Biochemist: The target is a 2OG-Fe(II) oxygenase from Methylophilaceae.

Target sequence: MTSPTLQHSISTITDNIAKQGYAVIEQFLNPQEIACLATHAKFLQNAGEMHKATTGITKVENPTLRGDFIHWIDASDASEAEIDYLNLMSELQQAINQAFFLGLFEFESHFAIYPPGAGYQKHLDQFIGKSERKISSILYLNDDWKAEDGGQLRMYLDENDTTRFIDITPQAGKMVVFLSSDFLHEVLPANRERMSITGWFRARSLNS

Starting antibody Fv, numbered sequentially along each chain: VH: QVQLVQSGAEVKKPGASVKVSCKASGYTFGDEYMHWVRQAPGQGLEWIGKILTVVEFAHFNQKFEDRATLTVDRSTSTVYMELSSLRSEDTAVYYCAKRVKVKKVYWGQGTTVTVSS VL: DIQMTQSPSSLSASVGDRVTITCRTSGNIQNYLAWYQQKPGKAPKLLIYNNKSSKDAVPSRFSGSGSGTDYTLTISSLQPEDFATYYCQHFYSTPYTFGGGTKVEIK

Folding the sequences together gives this model.
Amino acid sequence: MTSPTLQHSISTITDNIAKQGYAVIEQFLNPQEIACLATHAKFLQNAGEMHKATTGITKVENPTLRGDFIHWIDASDASEAEIDYLNLMSELQQAINQAFFLGLFEFESHFAIYPPGAGYQKHLDQFIGKSERKISSILYLNDDWKAEDGGQLRMYLDENDTTRFIDITPQAGKMVVFLSSDFLHEVLPANRERMSITGWFRARSLNS
Amino acid sequence: QVQLVQSGAEVKKPGASVKVSCKASGYTFGDEYMHWVRQAPGQGLEWIGKILTVVEFAHFNQKFEDRATLTVDRSTSTVYMELSSLRSEDTAVYYCAKRVKVKKVYWGQGTTVTVSS
Amino acid sequence: DIQMTQSPSSLSASVGDRVTITCRTSGNIQNYLAWYQQKPGKAPKLLIYNNKSSKDAVPSRFSGSGSGTDYTLTISSLQPEDFATYYCQHFYSTPYTFGGGTKVEIK
Repeated sequence: MTSPTLQHSISTITDNIAKQGYAVIEQFLNPQEIACLATHAKFLQNAGEMHKATTGITKVENPTLRGDFIHWIDASDASEAEIDYLNLMSELQQAINQAFFLGLFEFESHFAIYPPGAGYQKHLDQFIGKSERKISSILYLNDDWKAEDGGQLRMYLDENDTTRFIDITPQAGKMVVFLSSDFLHEVLPANRERMSITGWFRARSLNS
Repeated sequence: QVQLVQSGAEVKKPGASVKVSCKASGYTFGDEYMHWVRQAPGQGLEWIGKILTVVEFAHFNQKFEDRATLTVDRSTSTVYMELSSLRSEDTAVYYCAKRVKVKKVYWGQGTTVTVSS
Repeated sequence: DIQMTQSPSSLSASVGDRVTITCRTSGNIQNYLAWYQQKPGKAPKLLIYNNKSSKDAVPSRFSGSGSGTDYTLTISSLQPEDFATYYCQHFYSTPYTFGGGTKVEIK
């Protein structure tokens, strides 16, 4: 099976963001590239580098709200797998800026591991007046994901009608990119471990 | 404590192949890359490629892509670089190097490969 | 592929001199650049990573500067042990090419 080239995937992402505000790419990375990142996530977990995620301005842990463990990627002390991912996302950032003139200047990202049964309640990634996060991205790392495993990203397509949603399974190699302020979403519980890299492209505030 | 120990010098004829080993110790052999670099006599450094040791996924400088092979034996913590269809310009010192993060690079002692009739 | 143009290819200098070595890249490498020192018969030694960050035990007289496509290694006061060949290398995308090297010789 031949994966699309990176250039084609990036073009598809920008086209779909223009058309509908989000994109889903099934094989953004090939299985070997995914294995590099998934192995690194497990290494971080085994080394005690994954910590319970927090939410809100106070950075308080709320396991009812979100149940993942995370590791922020620090470009100043990154592994080669992390550097390769950051460089790839820098190319995506440039393409998004060229297509939409968003002024994106920074990409922040972390690994996320959800234990079996954990999820993340419905939320927006950006609230008006609070965050410079413009574009959200999620790369999934889970091989051999089956429908009965659960763990979908549920993305609501209309803020006024919660019956209008799509479910996106966290199959390895899949990349989801969406406008951070436009899509309420949640992580449904899975009956197995669920791994991803979540990131945000940021712009500076333009007002006052 | 981290050590990379390479196999000994090789003398080969044009058209032959060479396989250089790099045995790692002093750390857990896992989710990192092993790099290969060469240096011809009196010349600069040339990056050959890298391999992720856990799944044998390799990237190459396109100059070497059709002649170089990187493999791993996890049971002995050893990476191998094989270069086929040797020419006299492949005469060089070949290094393995481990790059864990941006600030940590460990080098093997080098393996001299001489290609001559 | 990102090409690395290093200059000068060689220079002669005296102990105490300020030495600058430049590395220009064919594309923006976003500070993912390393500087190495190599003495004859030895493997390269990492001096500077991420363009500006010194590895532990590297003397403070070594510094990196620049951004984008133009980078500089500076030795503020050359010492007898600094006579060596210096290489830049990027690690932004494969292949991770090296500059051609700069041989620093005693005058």

Structural biologist: All structures and binding changes here come from computer predictions, not laboratory measurements.

Biochemist: The first variant has V to P at position H:102 and F to W at L:91, in the heavy and light CDR3 loops.

Structural biologist: The start has no reliable placement on the target, so neither has known contacts. The calculation disfavors this variant. It also lacks a placement, leaving the reason unclear.

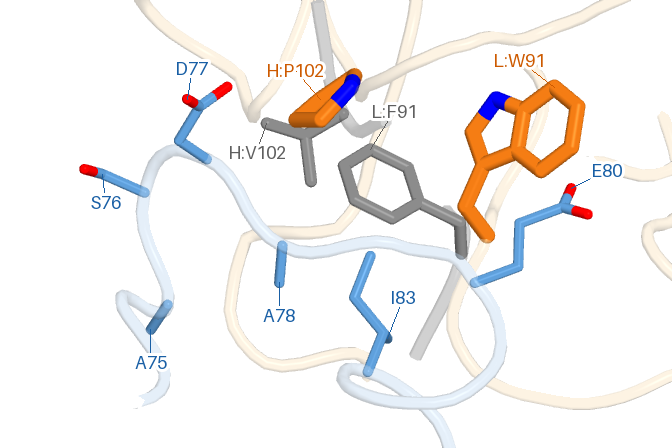
V to P at H:102 and F to W at L:91 near target A78 and I83, with old side chains gray, new ones orange and target residues blue. Dashes in these pictures mark polar contacts in a single prediction; only those that persist from model to model count as bonds in the text.

Biochemist: What about V to L at H:55, in CDR-H2, with S to G at L:93?

Structural biologist: Again, the original contacts are unknown. By the model, this variant is far more likely to bind, and becomes the current lead. H:L55 rests against target A35 and C36, while L:G93 grazes target N87. Leucine's longer reach may suit that hydrophobic helix patch, though either edit could contribute.

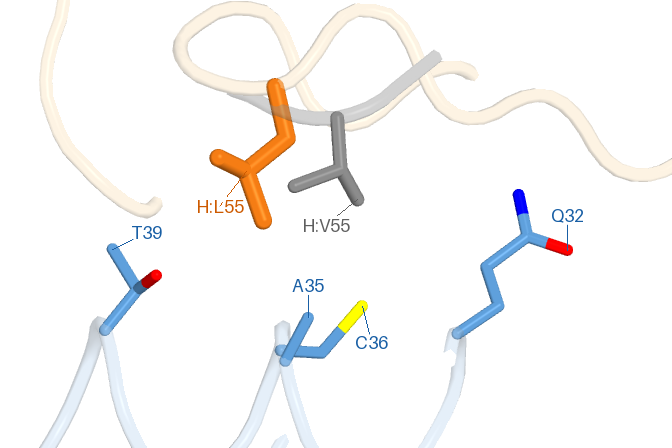
V to L at H:55 beside target A35 and C36.

Biochemist: And V to I at H:102 with F to P at L:91?

Structural biologist: H:V102 contacts target S76 and D77 and pairs backbones with A78. L:F91 lies against target I83, its backbone hydrogen-bonded to N87. The calculation strongly disfavors the pair, and the placement becomes uncertain. Proline may distort the loop, or isoleucine may crowd it.

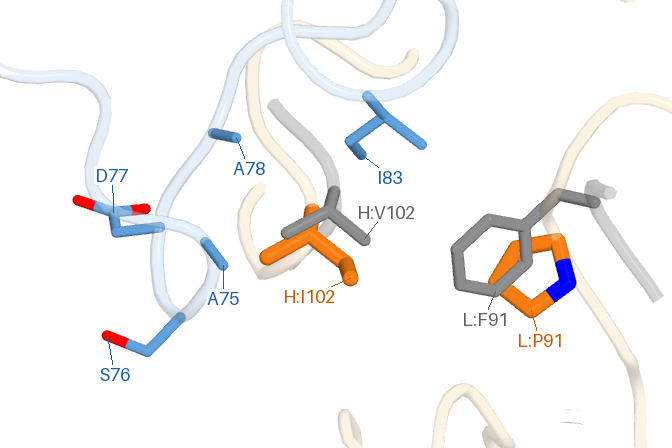
V to I at H:102 and F to P at L:91 near target A78 and I83.

Biochemist: Suppose we take L back to V at H:55, with Y to F at L:32, in CDR-L1.

Structural biologist: The leucine covers target A35 and C36; the tyrosine, I83 and N87. Binding becomes less likely in the model. Valine only brushes target T39 and phenylalanine keeps just I83, so reduced packing is a plausible cause.

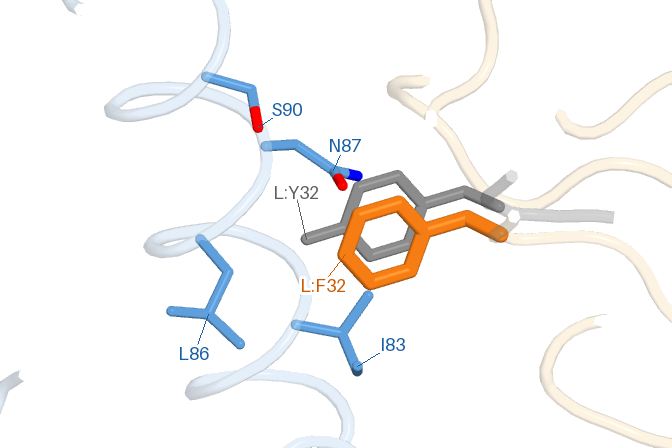
Y to F at L:32 near target I83 and N87.

Biochemist: How about Y to K at H:33, in CDR-H1, and F to Y at L:91?

Structural biologist: H:Y33 leans on target E80, and L:F91 meets I83 and N87. This variant is heavily disfavored by the calculation, with no dependable placement. Despite its complementary charge, lysine may be a poor substitute for a ring against E80.

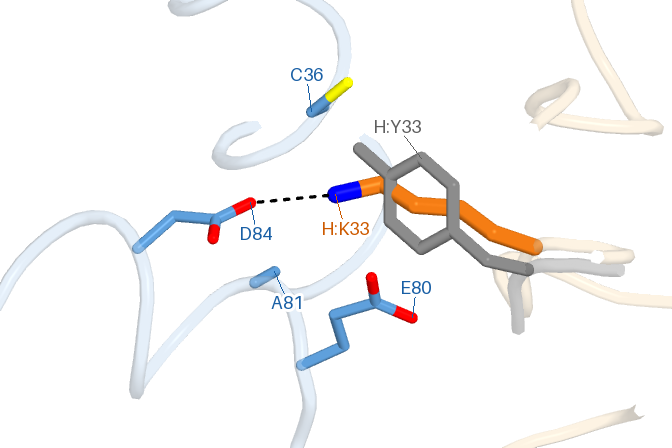
Y to K at H:33 near target E80 and D84.

Biochemist: Next, V to E at H:54 and K to Y at H:103?

Structural biologist: The valine skims target T39, and the lysine forms a salt bridge with D77. The prediction is essentially unchanged, so the current lead stays. Glutamate packs against T39 and tyrosine hydrogen-bonds to D77, perhaps compensating for the lost bridge.

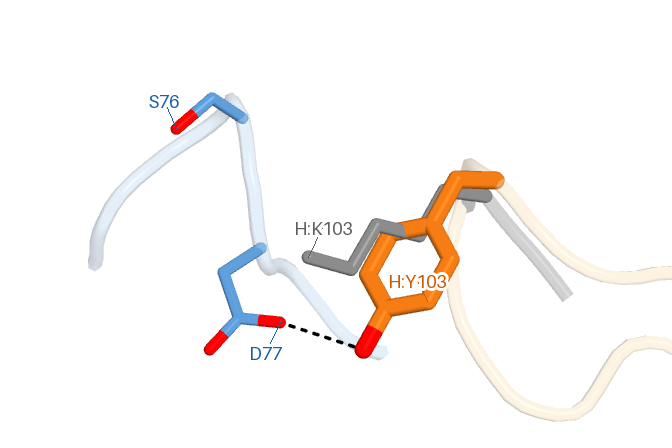
K to Y at H:103 beside target S76 and D77.

Biochemist: What of Y to K at L:92 with G to M at L:93?

Structural biologist: L:Y92 spans target N87, S90 and E91, hydrogen-bonding to E91; the glycine grazes N87. Binding is about as likely by the model, and neither edit is kept. Lysine hydrogen-bonds to N87, while methionine finds no stable partner. Elsewhere, new hydrogen bonds may offset lost salt bridges to target D77 and D84.

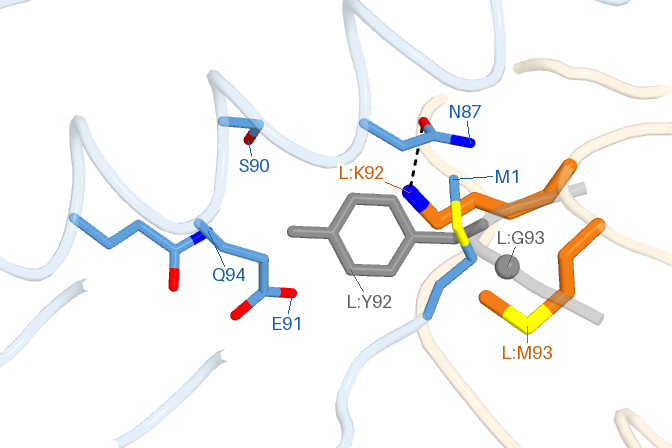
Y to K at L:92 and G to M at L:93 near target N87 and E91.

Biochemist: And D to Q at H:31 with K to W at H:101?

Structural biologist: H:D31 hydrogen-bonds to target H40 and touches F43. H:K101 lies along target D77 and A78, pairing with D77's charge. The variant is much less likely to bind, by the model, and has no trustworthy placement. Lost charges or tryptophan's bulk could be responsible.

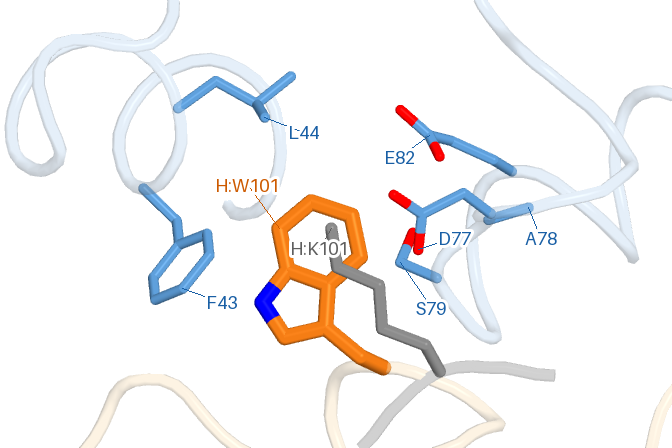
K to W at H:101 near target D77 and A78.

Biochemist: Take L to P at H:55 and F to V at H:57.

Structural biologist: The leucine contacts target A35 and C36; the phenylalanine, Q32 and C36. The calculation disfavors this sharply. Proline meets target A35 and T39, while valine retains phenylalanine's partners. Smaller side chains may cover the helix less well, or proline may reshape the loop.

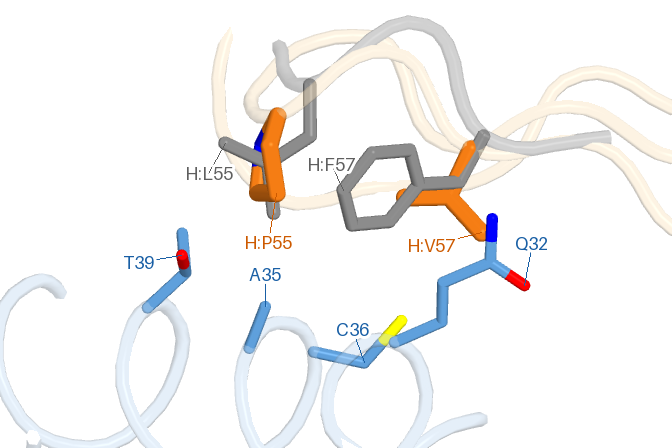
L to P at H:55 and F to V at H:57 facing target Q32, A35, C36 and T39.

Biochemist: What happens with K to N at H:50 and V to S at H:100?

Structural biologist: H:K50 forms salt bridges with target E80 and D84, whereas H:V100 hardly reaches S79. Modelled binding becomes far less likely, and the placement is unresolved. I suspect the loss of positive charge beside those acids, although valine could support its loop.

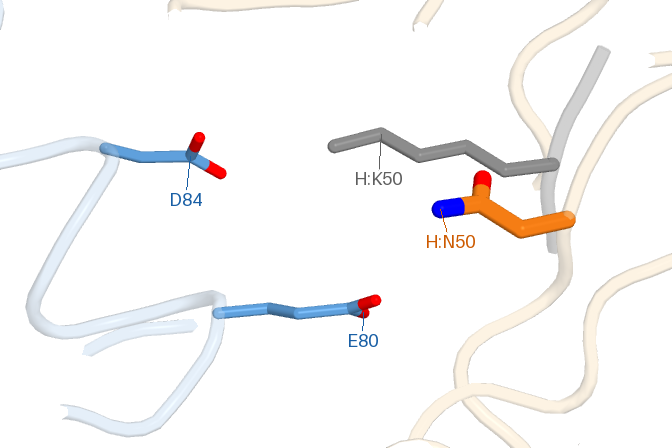
K to N at H:50 near target E80 and D84.

Biochemist: Now Q to F at L:30, with F to Y at L:91 again?

Structural biologist: The glutamine lightly touches target S90 and Q94; L:F91 meets I83 and N87. The calculation favors this variant, making it the current lead. L:F30 packs against S90 and Q94, plausibly covering more helix, and L:Y91 preserves the old contacts. That suggests lysine at H:33 drove the earlier setback involving L:Y91.

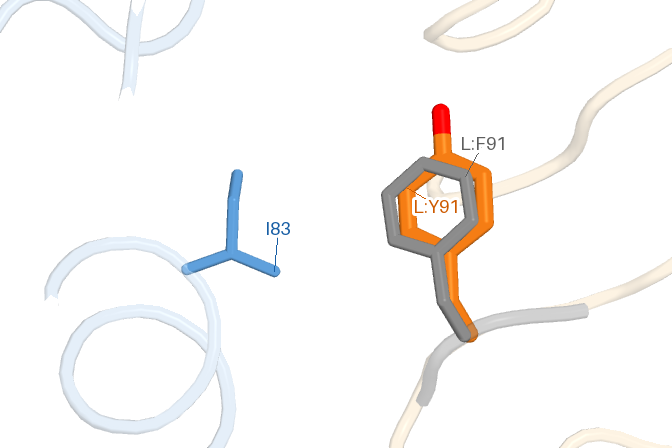
F to Y at L:91 beside target I83.

Biochemist: Consider K to N at H:103 and Y to M at L:32.

Structural biologist: The lysine pairs with target D77, and the tyrosine sits against I83 and N87. By the model, binding is far less likely. Asparagine only brushes target S76 and D77; methionine, L86 and N87. Neither seems to replace the lost contacts.

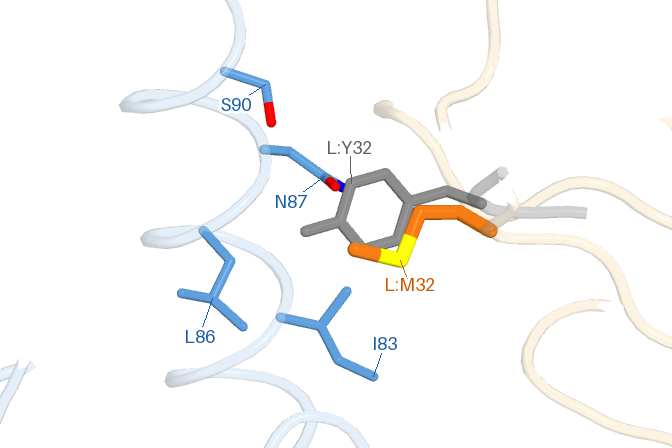
Y to M at L:32 near target I83, L86 and N87.

Biochemist: What about Y to F at both L:32 and L:92?

Structural biologist: L:Y32 contacts target I83 and N87. L:Y92 covers N87, S90 and E91, hydrogen-bonding to N87 and E91. This pair is favored by the calculation and gives us the current lead. L:F32 adds target L86, while L:F92 packs against N87 and E91 without those bonds. Ring packing apparently matters more than hydroxyls here. The earlier setback with L:F32 may therefore reflect the accompanying valine at H:55.

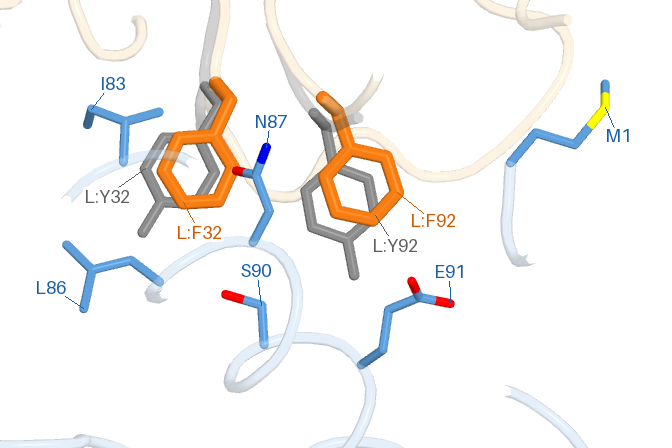
Y to F at L:32 and L:92 along target I83, L86, N87 and E91.

Biochemist: And F to Q at H:57 with Y to H at L:96?

Structural biologist: H:F57 covers target Q32, A35 and C36; L:Y96 hydrogen-bonds to E80 and D84. The calculation shows little difference, so the current lead stands. Glutamine keeps only Q32 and histidine scarcely reaches E80. The contacts don't explain this tolerance.

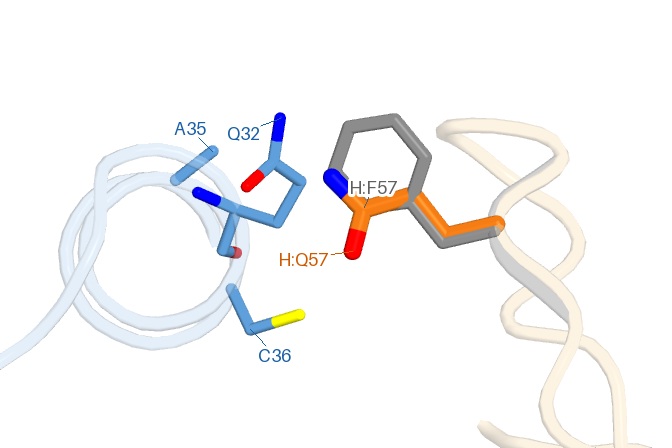
F to Q at H:57 near target Q32, A35 and C36.

Biochemist: How do D to E at H:31 and F to V at L:32 fare?

Structural biologist: The aspartate engages target H40 and F43; the phenylalanine, I83, L86 and N87. They leave the antibody less likely to bind, by the model. Glutamate keeps H40 but loses F43, and valine keeps only N87, suggesting that hydrophobic contact is missed.

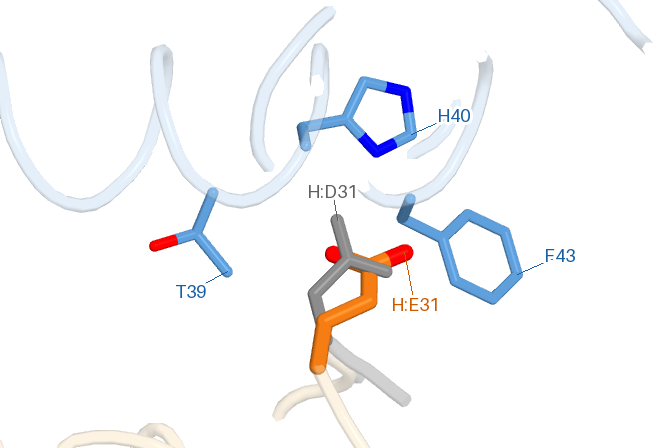
D to E at H:31 near target H40 and F43.

Biochemist: Which design comes out best overall?

Structural biologist: The one carrying H:L55, L:F30, L:F32, L:Y91, L:F92 and L:G93. It has a confidently modelled interface and is predicted to be far more likely to bind than the start.

Final sequence: VH: QVQLVQSGAEVKKPGASVKVSCKASGYTFGDEYMHWVRQAPGQGLEWIGKILTVLEFAHFNQKFEDRATLTVDRSTSTVYMELSSLRSEDTAVYYCAKRVKVKKVYWGQGTTVTVSS VL: DIQMTQSPSSLSASVGDRVTITCRTSGNIFNFLAWYQQKPGKAPKLLIYNNKSSKDAVPSRFSGSGSGTDYTLTISSLQPEDFATYYCQHYFGTPYTFGGGTKVEIK

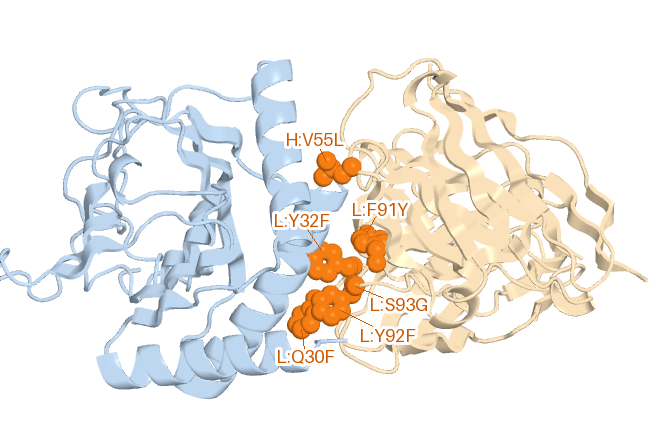
The final complex, with the target pale blue, the binder pale orange and side chains that differ from the start as orange spheres.

Biochemist: So what does this target want from a binder?

Structural biologist: The predictions favor aromatic rings at L:30, L:32, L:91 and L:92 along the target helix from I83 to Q94, and leucine at H:55 against A35 and C36. Target D77, E80 and D84 suit positive or hydrogen-bonding partners, including H:K50, H:R99 and H:K103. The favored designs also retain H:Y33 against target E80, H:D31 beside H40 and F43, and H:V102 at A78.

Avoid proline at these contacts, smaller side chains at H:55 or L:32, and asparagine replacing those lysines. Since the edits came in pairs, each individual preference remains an inference.